A nanobody against an HPr domain, one mutant at a time

An isoleucine near the start of a short helix marked the binding site on the target, an HPr domain-containing protein from Cellvibrionales. With its aliphatic neighbours it formed a hydrophobic ridge, edged by serines and charged residues. All structures and outcomes described here were predicted, and none came from a measurement.

Target sequence: MIKREVIIENKLGLHARAATKLARLASRYNSRAQVYKDDKSADVKSIISLLILEARCGTSLTFEFTGNDEEIVAMEVQRLVADKFGEDS

Starting nanobody, numbered sequentially along its chain: DVQLVESGGGLVQPGGSLRLSCAASGFTFSSYDVGWFRQAPGKEREFIGGISGSGGSIYYAVSVKGRFTISRDNSKNTLYLQMNSLRPEDTAVYYCAAQALSSKDGSGLKIYWGQGTLVTVSS

A model of the two together, with the target as the first chain:
Amino acid sequence: MIKREVIIENKLGLHARAATKLARLASRYNSRAQVYKDDKSADVKSIISLLILEARCGTSLTFEFTGNDEEIVAMEVQRLVADKFGEDS
Amino acid sequence: DVQLVESGGGLVQPGGSLRLSCAASGFTFSSYDVGWFRQAPGKEREFIGGISGSGGSIYYAVSVKGRFTISRDNSKNTLYLQMNSLRPEDTAVYYCAAQALSSKDGSGLKIYWGQGTLVTVSS
Repeated sequence: MIKREVIIENKLGLHARAATKLARLASRYNSRAQVYKDDKSADVKSIISLLILEARCGTSLTFEFTGNDEEIVAMEVQRLVADKFGEDS
Repeated sequence: DVQLVESGGGLVQPGGSLRLSCAASGFTFSSYDVGWFRQAPGKEREFIGGISGSGGSIYYAVSVKGRFTISRDNSKNTLYLQMNSLRPEDTAVYYCAAQALSSKDGSGLKIYWGQGTLVTVSS
């Protein structure tokens, strides 16, 4: 199991387009992926669960990955968040 | 096959109430995340709230929290949206959505959408 803490940096936060990119990325891998915001959690592979988190710009999230490809998916997710989900701002 | 059909939209005065229904077939709600979205003319589709399938947790967007209530009736396989204290800015087409809880090959990325039901809040 790998834990990674990230901060949402894109202006719009984890809105529909960002949530879709995140869920699509995580779904390419076998590992289970869970994300935590304070006392709320979501399956990273579910767009609707991600939207329910309401993670705005500046929100600190903790990701947990468990599986045979956990290291790769953790790295790719950290990269996507750092890249602001491909958004200019 | 998953199918969602919304109903209950219409014209209502500001401060009024409406109850929307979303009849689902082809799945059991406890196996899916479900929720409501809305789209006002010329705007992006907005997530307004939902129910997590795995925990039954219910969440609301800040813009509707305290005014809208999401509930489900598993015996009727129906999702509800009770809208109170309606405002002109709530005018939109309201969509029911459902997504499988998890999949390892990305098959759970598909969101099933209803056709939408129009809510107009105007005096």

That isoleucine was target Ile48. In the starting model, binder Asp33 of CDR1 lay against it and hydrogen-bonded to target Ser46 and Ser49, while Gln99 of CDR3 bonded to the backbone of target Ile47 and Ile48. The binder's framework residues Phe37 and Phe47 covered target Leu51. Each mutant was compared with the parent sequence, meaning the best design up to that point.

Ile111→Val, in the binder's CDR3, ranked worse than the parent sequence. The isoleucine had rested against target Ile47, and with valine the complex could not be modelled reliably. Valine is one carbon smaller, so it may have covered the ridge less completely.

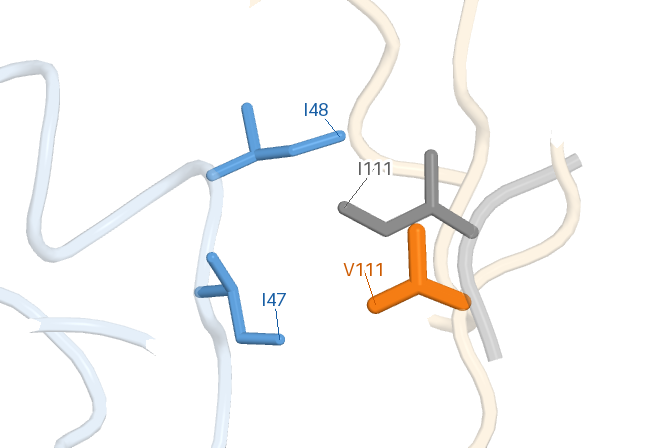
Ile111→Val, with the old side chain in gray, the new one in orange, and target Ile47 and Ile48 in blue. Dashes in these pictures mark polar contacts in a single prediction; the discussion ignores those that don't recur across predictions.

With Asp33→Ile in CDR1 and Lys104→Leu in CDR3, computed binding went down. Asp33 had bonded to the two target serines, which an isoleucine side chain cannot do, while Lys104 had no consistent partner. The mutant's placement was uncertain, and the effects of the two mutations could not be separated.

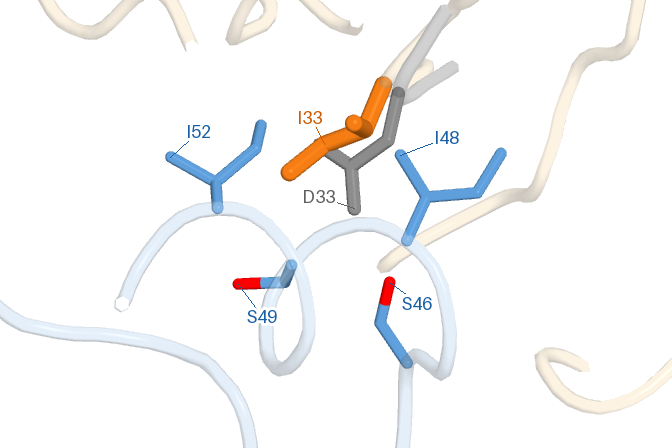
Asp33→Ile beside target Ser46, Ile48, Ser49 and Ile52.

The CDR2 pair Ile51→Tyr and Tyr59→Leu ranked lower. Binder Tyr59 had leaned on target Ile52, which binder Ile51 only grazed. No dependable arrangement emerged, so either the lost ring at 59 or the added bulk at 51 could have been responsible.

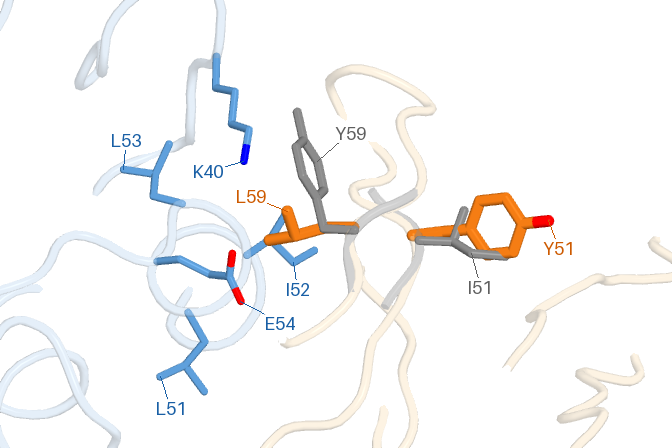
Ile51→Tyr and Tyr59→Leu, laid onto the parent's pose, near target Lys40, Leu51, Ile52 and Glu54.

Tyr59→Ile alone was predicted to diminish binding. The tyrosine's contact with target Ile52 gave way to an uncertain complex. Since isoleucine is also hydrophobic, the position probably benefited from the reach and broad face of a ring.

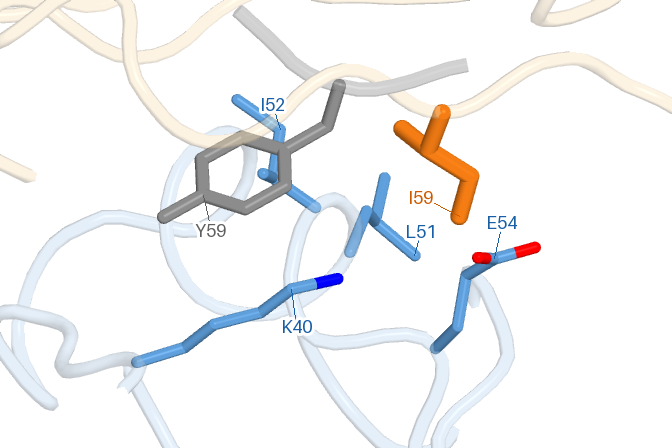
Tyr59→Ile with target Lys40, Leu51, Ile52 and Glu54.

Ser57→Tyr in CDR2, together with Leu101→Ala in CDR3, ranked far better, and both mutations entered the parent sequence. Ser57 had made no lasting contact, whereas the longer tyrosine hydrogen-bonded to the backbone of target Asp39 and lay against Lys40, whose hydrocarbon stem suits an aromatic ring. Position 101 stayed marginal, skimming target Asp43 before and both Asp43 and Ser49 afterwards.

Elsewhere, binder Asp33 and Ser52 gained contact with target Ile52, the backbone of binder Ser103 bonded to target Asp43, and Asp33 gave up its bond to target Ser46. The tyrosine offered the more visible explanation, but this mutant could not divide the credit.

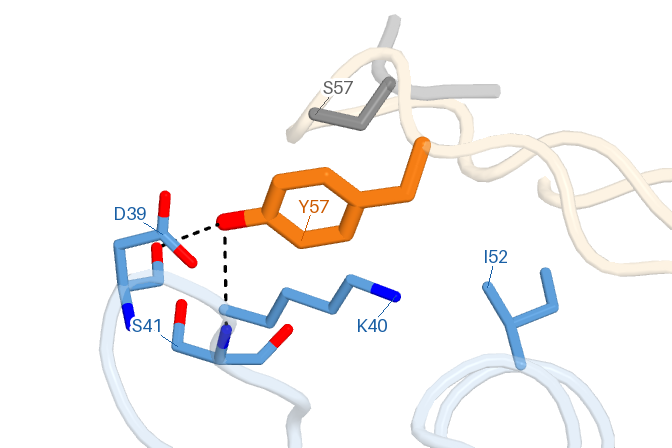
Ser57→Tyr among target Asp39, Lys40, Ser41 and Ile52.

Ser102→Arg in CDR3 left the ranking about level and was not kept. The serine had brushed target Asp43, and the arginine sat close to another positive charge, target Arg32. Meanwhile the backbone of binder Gly106 bonded to target Lys45, and binder Leu109 met target Ser46. Repulsion and new contacts may have cancelled out.

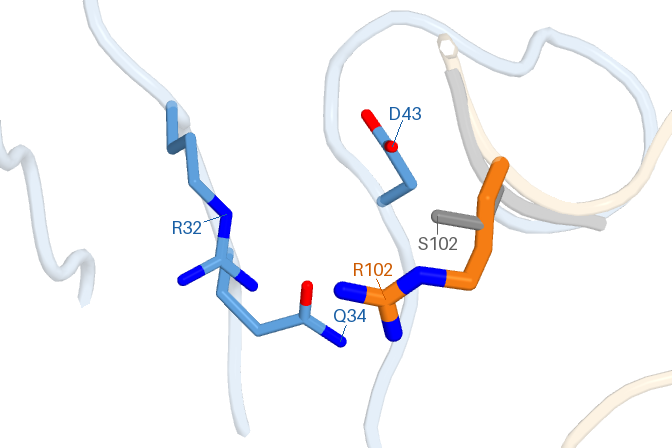
Ser102→Arg near target Arg32, Gln34 and Asp43.

Tyr57→Asp sent computed binding sharply down. The ring that had lain on target Lys40 and carried a hydrogen bond to Asp39 was gone, and the binder had no well-defined placement. A short carboxylate presumably could not replace that reach and surface, even beside a lysine.

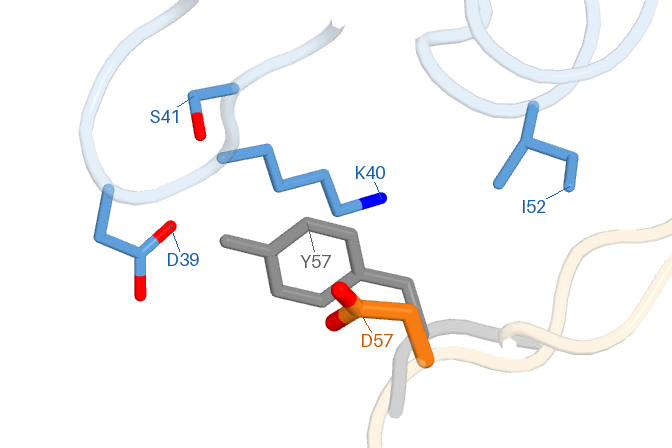
Tyr57→Asp, superposed on the parent's pose, with target Asp39, Lys40, Ser41 and Ile52.

The CDR3 mutant carrying Ala97→Thr and Gly106→Thr ranked far worse. Ala97 had only just reached target Ile48, Gly106 had no regular partner, and the new model was unreliable. A hydroxyl near the hydrophobic ridge or the loss of glycine's flexibility might have been costly, but the contacts did not settle the cause.

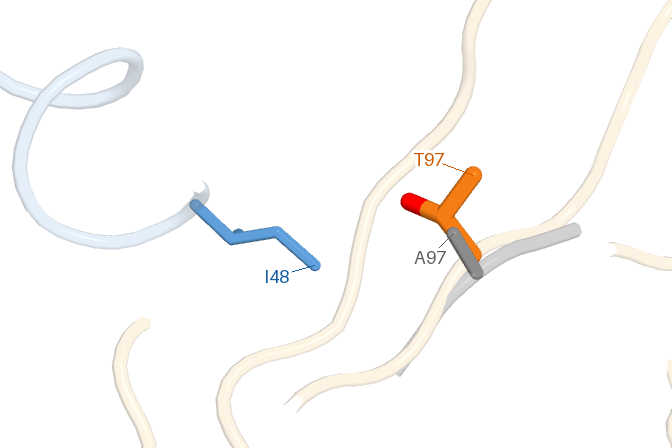
Ala97→Thr next to target Ile48.

Ala98→Ile with Ala100→Asp, also in CDR3, ranked lower. Position 98 stayed at the fringe of target Ile48, but position 100 lost its backbone hydrogen bond to target Ser46. Binder Asp33 turned to Ser46 and let go of its bonds to target Ser49 and its contact with Ile52. Side-chain changes had thus altered both a backbone bond and contacts in another loop.

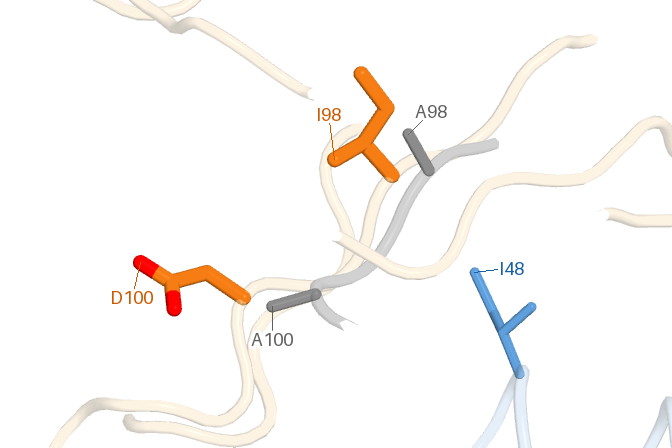
Ala98→Ile and Ala100→Asp with target Ile48.

For Asp33→Met in CDR1 with Ser52→Ile in CDR2, computed binding went down steeply. Binder Asp33 had sat against target Ile48, Ser49 and Ile52 while bonding to Ser49, and binder Ser52 had also touched target Ile52. The mutant could not be placed with any certainty. Hydrophobic residues would seem to suit this ridge, so the trouble may have been too much bulk where the loops already met the helix.

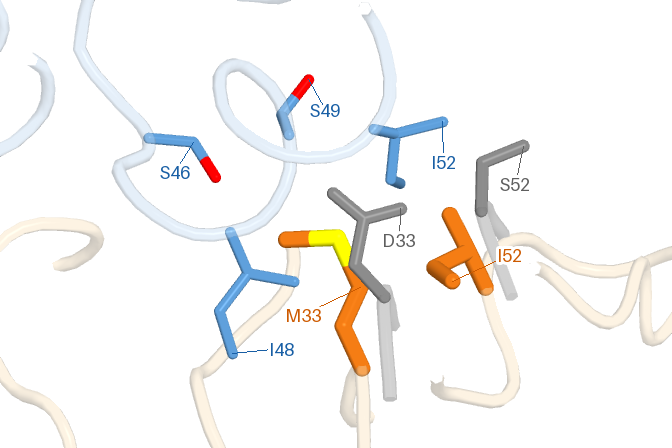
Asp33→Met and Ser52→Ile facing target Ser46, Ile48, Ser49 and Ile52.

Ser103→Tyr in CDR3 was predicted to diminish binding. The backbone bond to target Asp43 survived, while the side chain exchanged target Lys45 for Arg32. Binder Asp33 again traded its bonds to target Ser49 and its Ile52 contact for a bond to Ser46. The new aromatic contact apparently did not repay these losses.

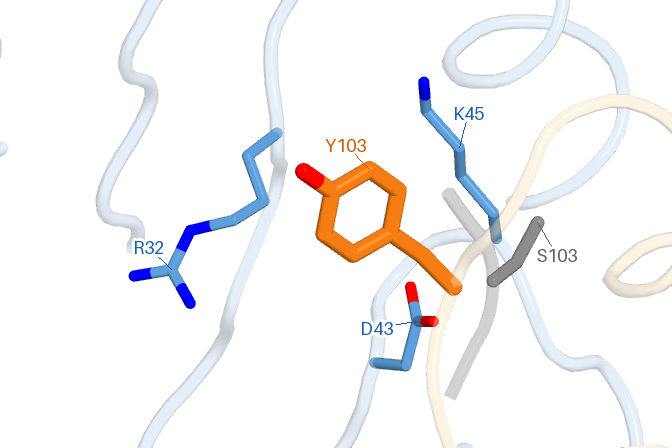
Ser103→Tyr among target Arg32, Asp43 and Lys45.

Combining Tyr57→Asn in CDR2 with Gln99→Thr in CDR3 gave a mutant that ranked far lower. Tyr57 had engaged target Asp39 and Lys40, and Gln99 had bonded to target Ser46 and to the backbone of Ile47 and Ile48. The first turn of a helix has unpaired backbone NH groups, which make good partners for a glutamine amide. Both replacements were shorter and may have failed to reach, though the model was too uncertain to show which mattered.

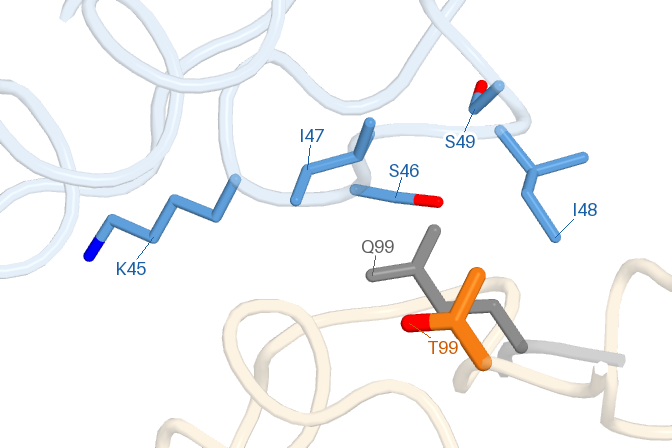
Gln99→Thr with target Lys45, Ser46, Ile47, Ile48 and Ser49.

Asp33→Lys ranked far worse. The aspartate had fitted among target Ile48, Ser49 and Ile52, and with lysine no trustworthy complex was obtained. A long, charged side chain was probably hard to accommodate in a tight spot flanked by isoleucines.

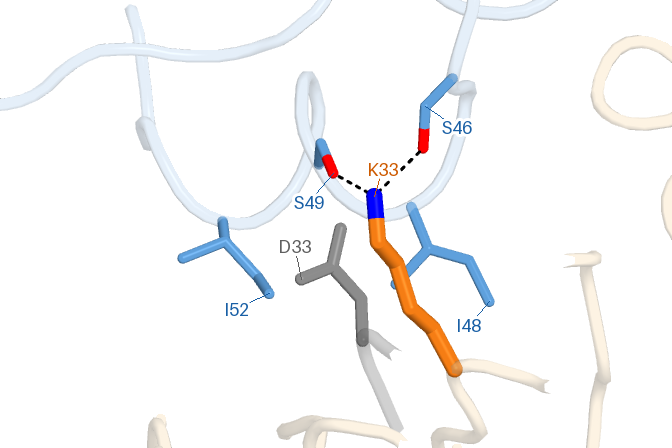
Asp33→Lys beside target Ser46, Ile48, Ser49 and Ile52.

A large drop in computed binding followed Ala97→Lys. The alanine, at the base of CDR3, had made only glancing contact with target Ile48, and the mutant's position on the target was left in doubt. Lysine would have brought both length and charge towards the ridge, a likely mismatch even where the original residue contributed little contact.

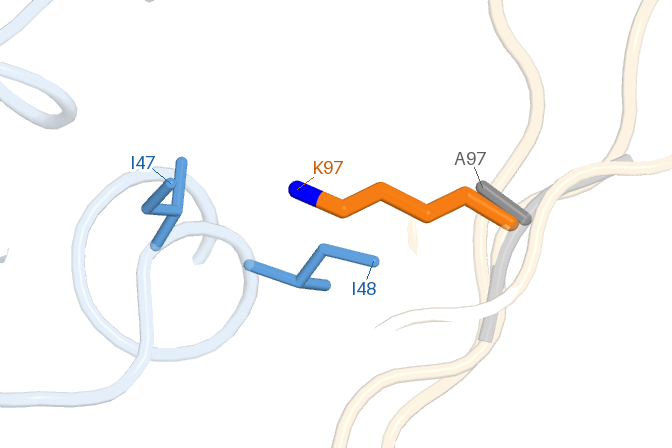
Ala97→Lys, laid onto the parent's pose, with target Ile47 and Ile48.

Gly50→Leu and Ile51→Ala, neighbours in CDR2, together ranked much lower. Both original residues had lain just within reach of target Ile52, and the mutant yielded no reliable arrangement. Leucine may have filled space that the target needed, or alanine may have weakened the loop's internal support; the contacts could not distinguish these possibilities.

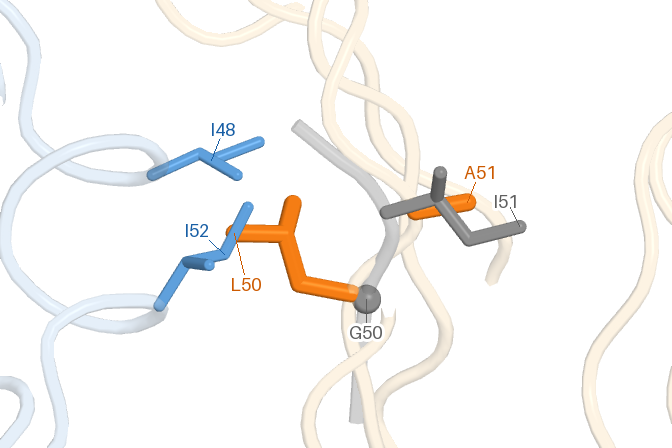
Gly50→Leu and Ile51→Ala, superposed on the parent's pose, near target Ile48 and Ile52.

When Tyr57→Asp was paired with Ala97→Val, the mutant ranked worse than the parent sequence. Asp57 lacked the tyrosine's bond to target Asp39 and merely skimmed Lys40 and Ile52. Val97 pressed against target Ile48 more closely than alanine had, but binder Ile111 lost its own contact there, and binder Asp33 left target Ile52 and gained a bond to Ser46. The setback was smaller than with Tyr57→Asp alone, suggesting that a modest hydrophobic residue at 97 compensated in part, although valine was never tried by itself.

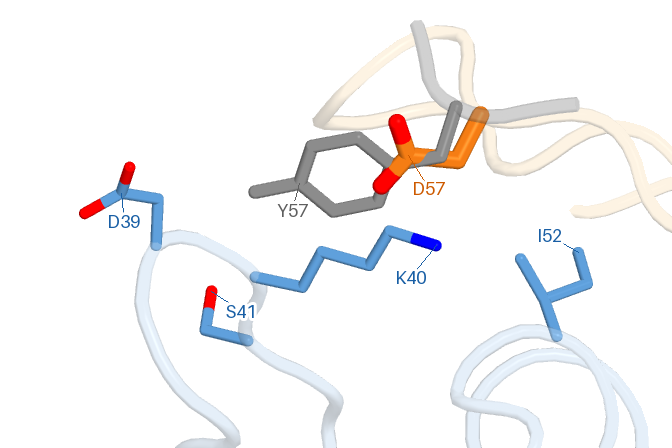
Tyr57→Asp with target Asp39, Lys40, Ser41 and Ile52.

Ala101→Asn in CDR3 brought computed binding down. Like the alanine, the asparagine only brushed target Asp43 and Ser49. The differences lay at binder Asp33, which gained a bond to target Ser46 but lost its bond to the Ser49 backbone and its contact with Ile52. The larger residue may have acted indirectly, by changing how the binder was seated.

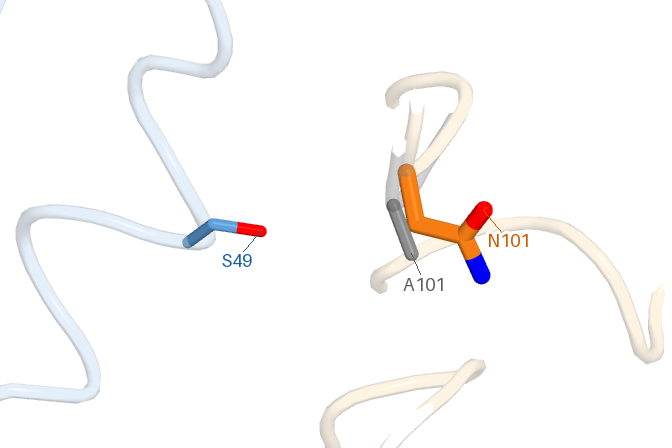
Ala101→Asn near target Ser49.

Ala101→Tyr was predicted to diminish binding greatly. The ring found no substantial partner, keeping just a faint contact with target Asp43. Binder Asp33 shifted as it had with asparagine, and in addition the backbone of binder Ser103 lost its bond to target Asp43. The penalty thus grew with size, hinting that the earlier Leu101→Ala mutation had been useful in its own right.

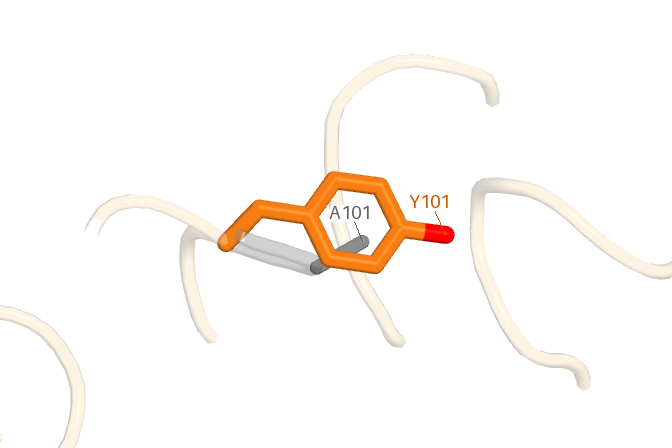
Ala101→Tyr, with the parent binder laid onto the mutant's pose and no target residue close enough to be drawn.

Asp33→Ala ranked far higher and became the parent sequence. The aspartate had touched target Ile48, Ser49 and Ile52 and hydrogen-bonded to Ser49. Alanine kept the packing against Ile48 and Ser49 and gave up the rest. A carboxylate pays a high price for leaving water, and its bonds to serine probably had not covered that price beside the ridge. A methyl group would avoid this cost without adding bulk, which also fitted the lower rankings of the mutants carrying lysine, isoleucine or methionine here.

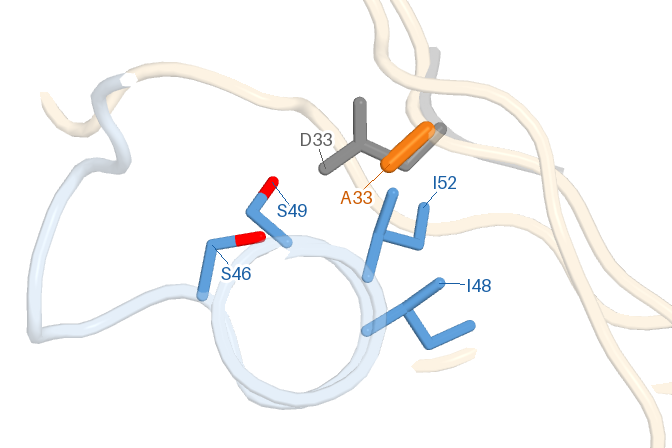
Asp33→Ala beside target Ser46, Ile48, Ser49 and Ile52.

The best design overall carried Asp33→Ala, Ser57→Tyr and Leu101→Ala. It ranked far better than the starting nanobody, and its interface was predicted with confidence.

Final nanobody: DVQLVESGGGLVQPGGSLRLSCAASGFTFSSYAVGWFRQAPGKEREFIGGISGSGGYIYYAVSVKGRFTISRDNSKNTLYLQMNSLRPEDTAVYYCAAQAASSKDGSGLKIYWGQGTLVTVSS

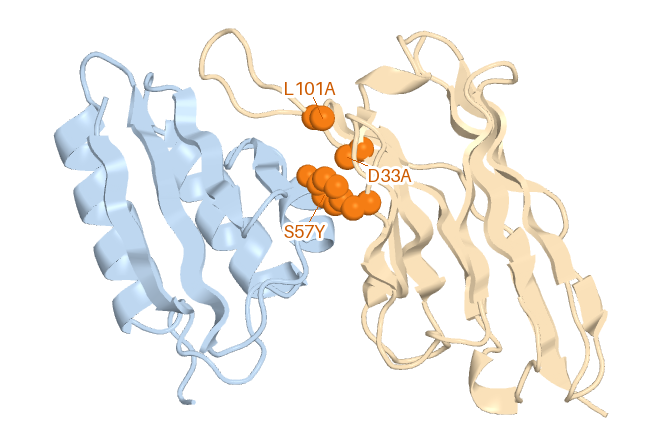
The final complex, with the target in pale blue, the binder in pale orange, and the side chains that differ from the start as orange spheres.

The predictions favored a close, uncharged cover for the target's helical ridge. In the final model, binder Phe37 and Phe47 lay on target Leu51, binder Ile111 on target Ile47 and Ile48, and the small binder Ala33 on target Ile48 and Ser49. Aromatic rings were preferred at two CDR2 positions: Tyr57, which now lay on target Lys40 and Ile52 and bonded to the Ser41 backbone, and Tyr59, which met target Ile52 and Glu54.

Along the polar edge, the favored design kept binder Gln99 at the start of the helix, with backbone hydrogen bonds from binder Ala100, Ser103 and Gly106 to target Ser46, Asp43 and Lys45, respectively. Small side chains at binder positions 101 and 103 ranked above the larger ones tried. The predictions argued against charge or bulk at binder position 33, lysine at 97, and shorter replacements at 57, 59 and 111.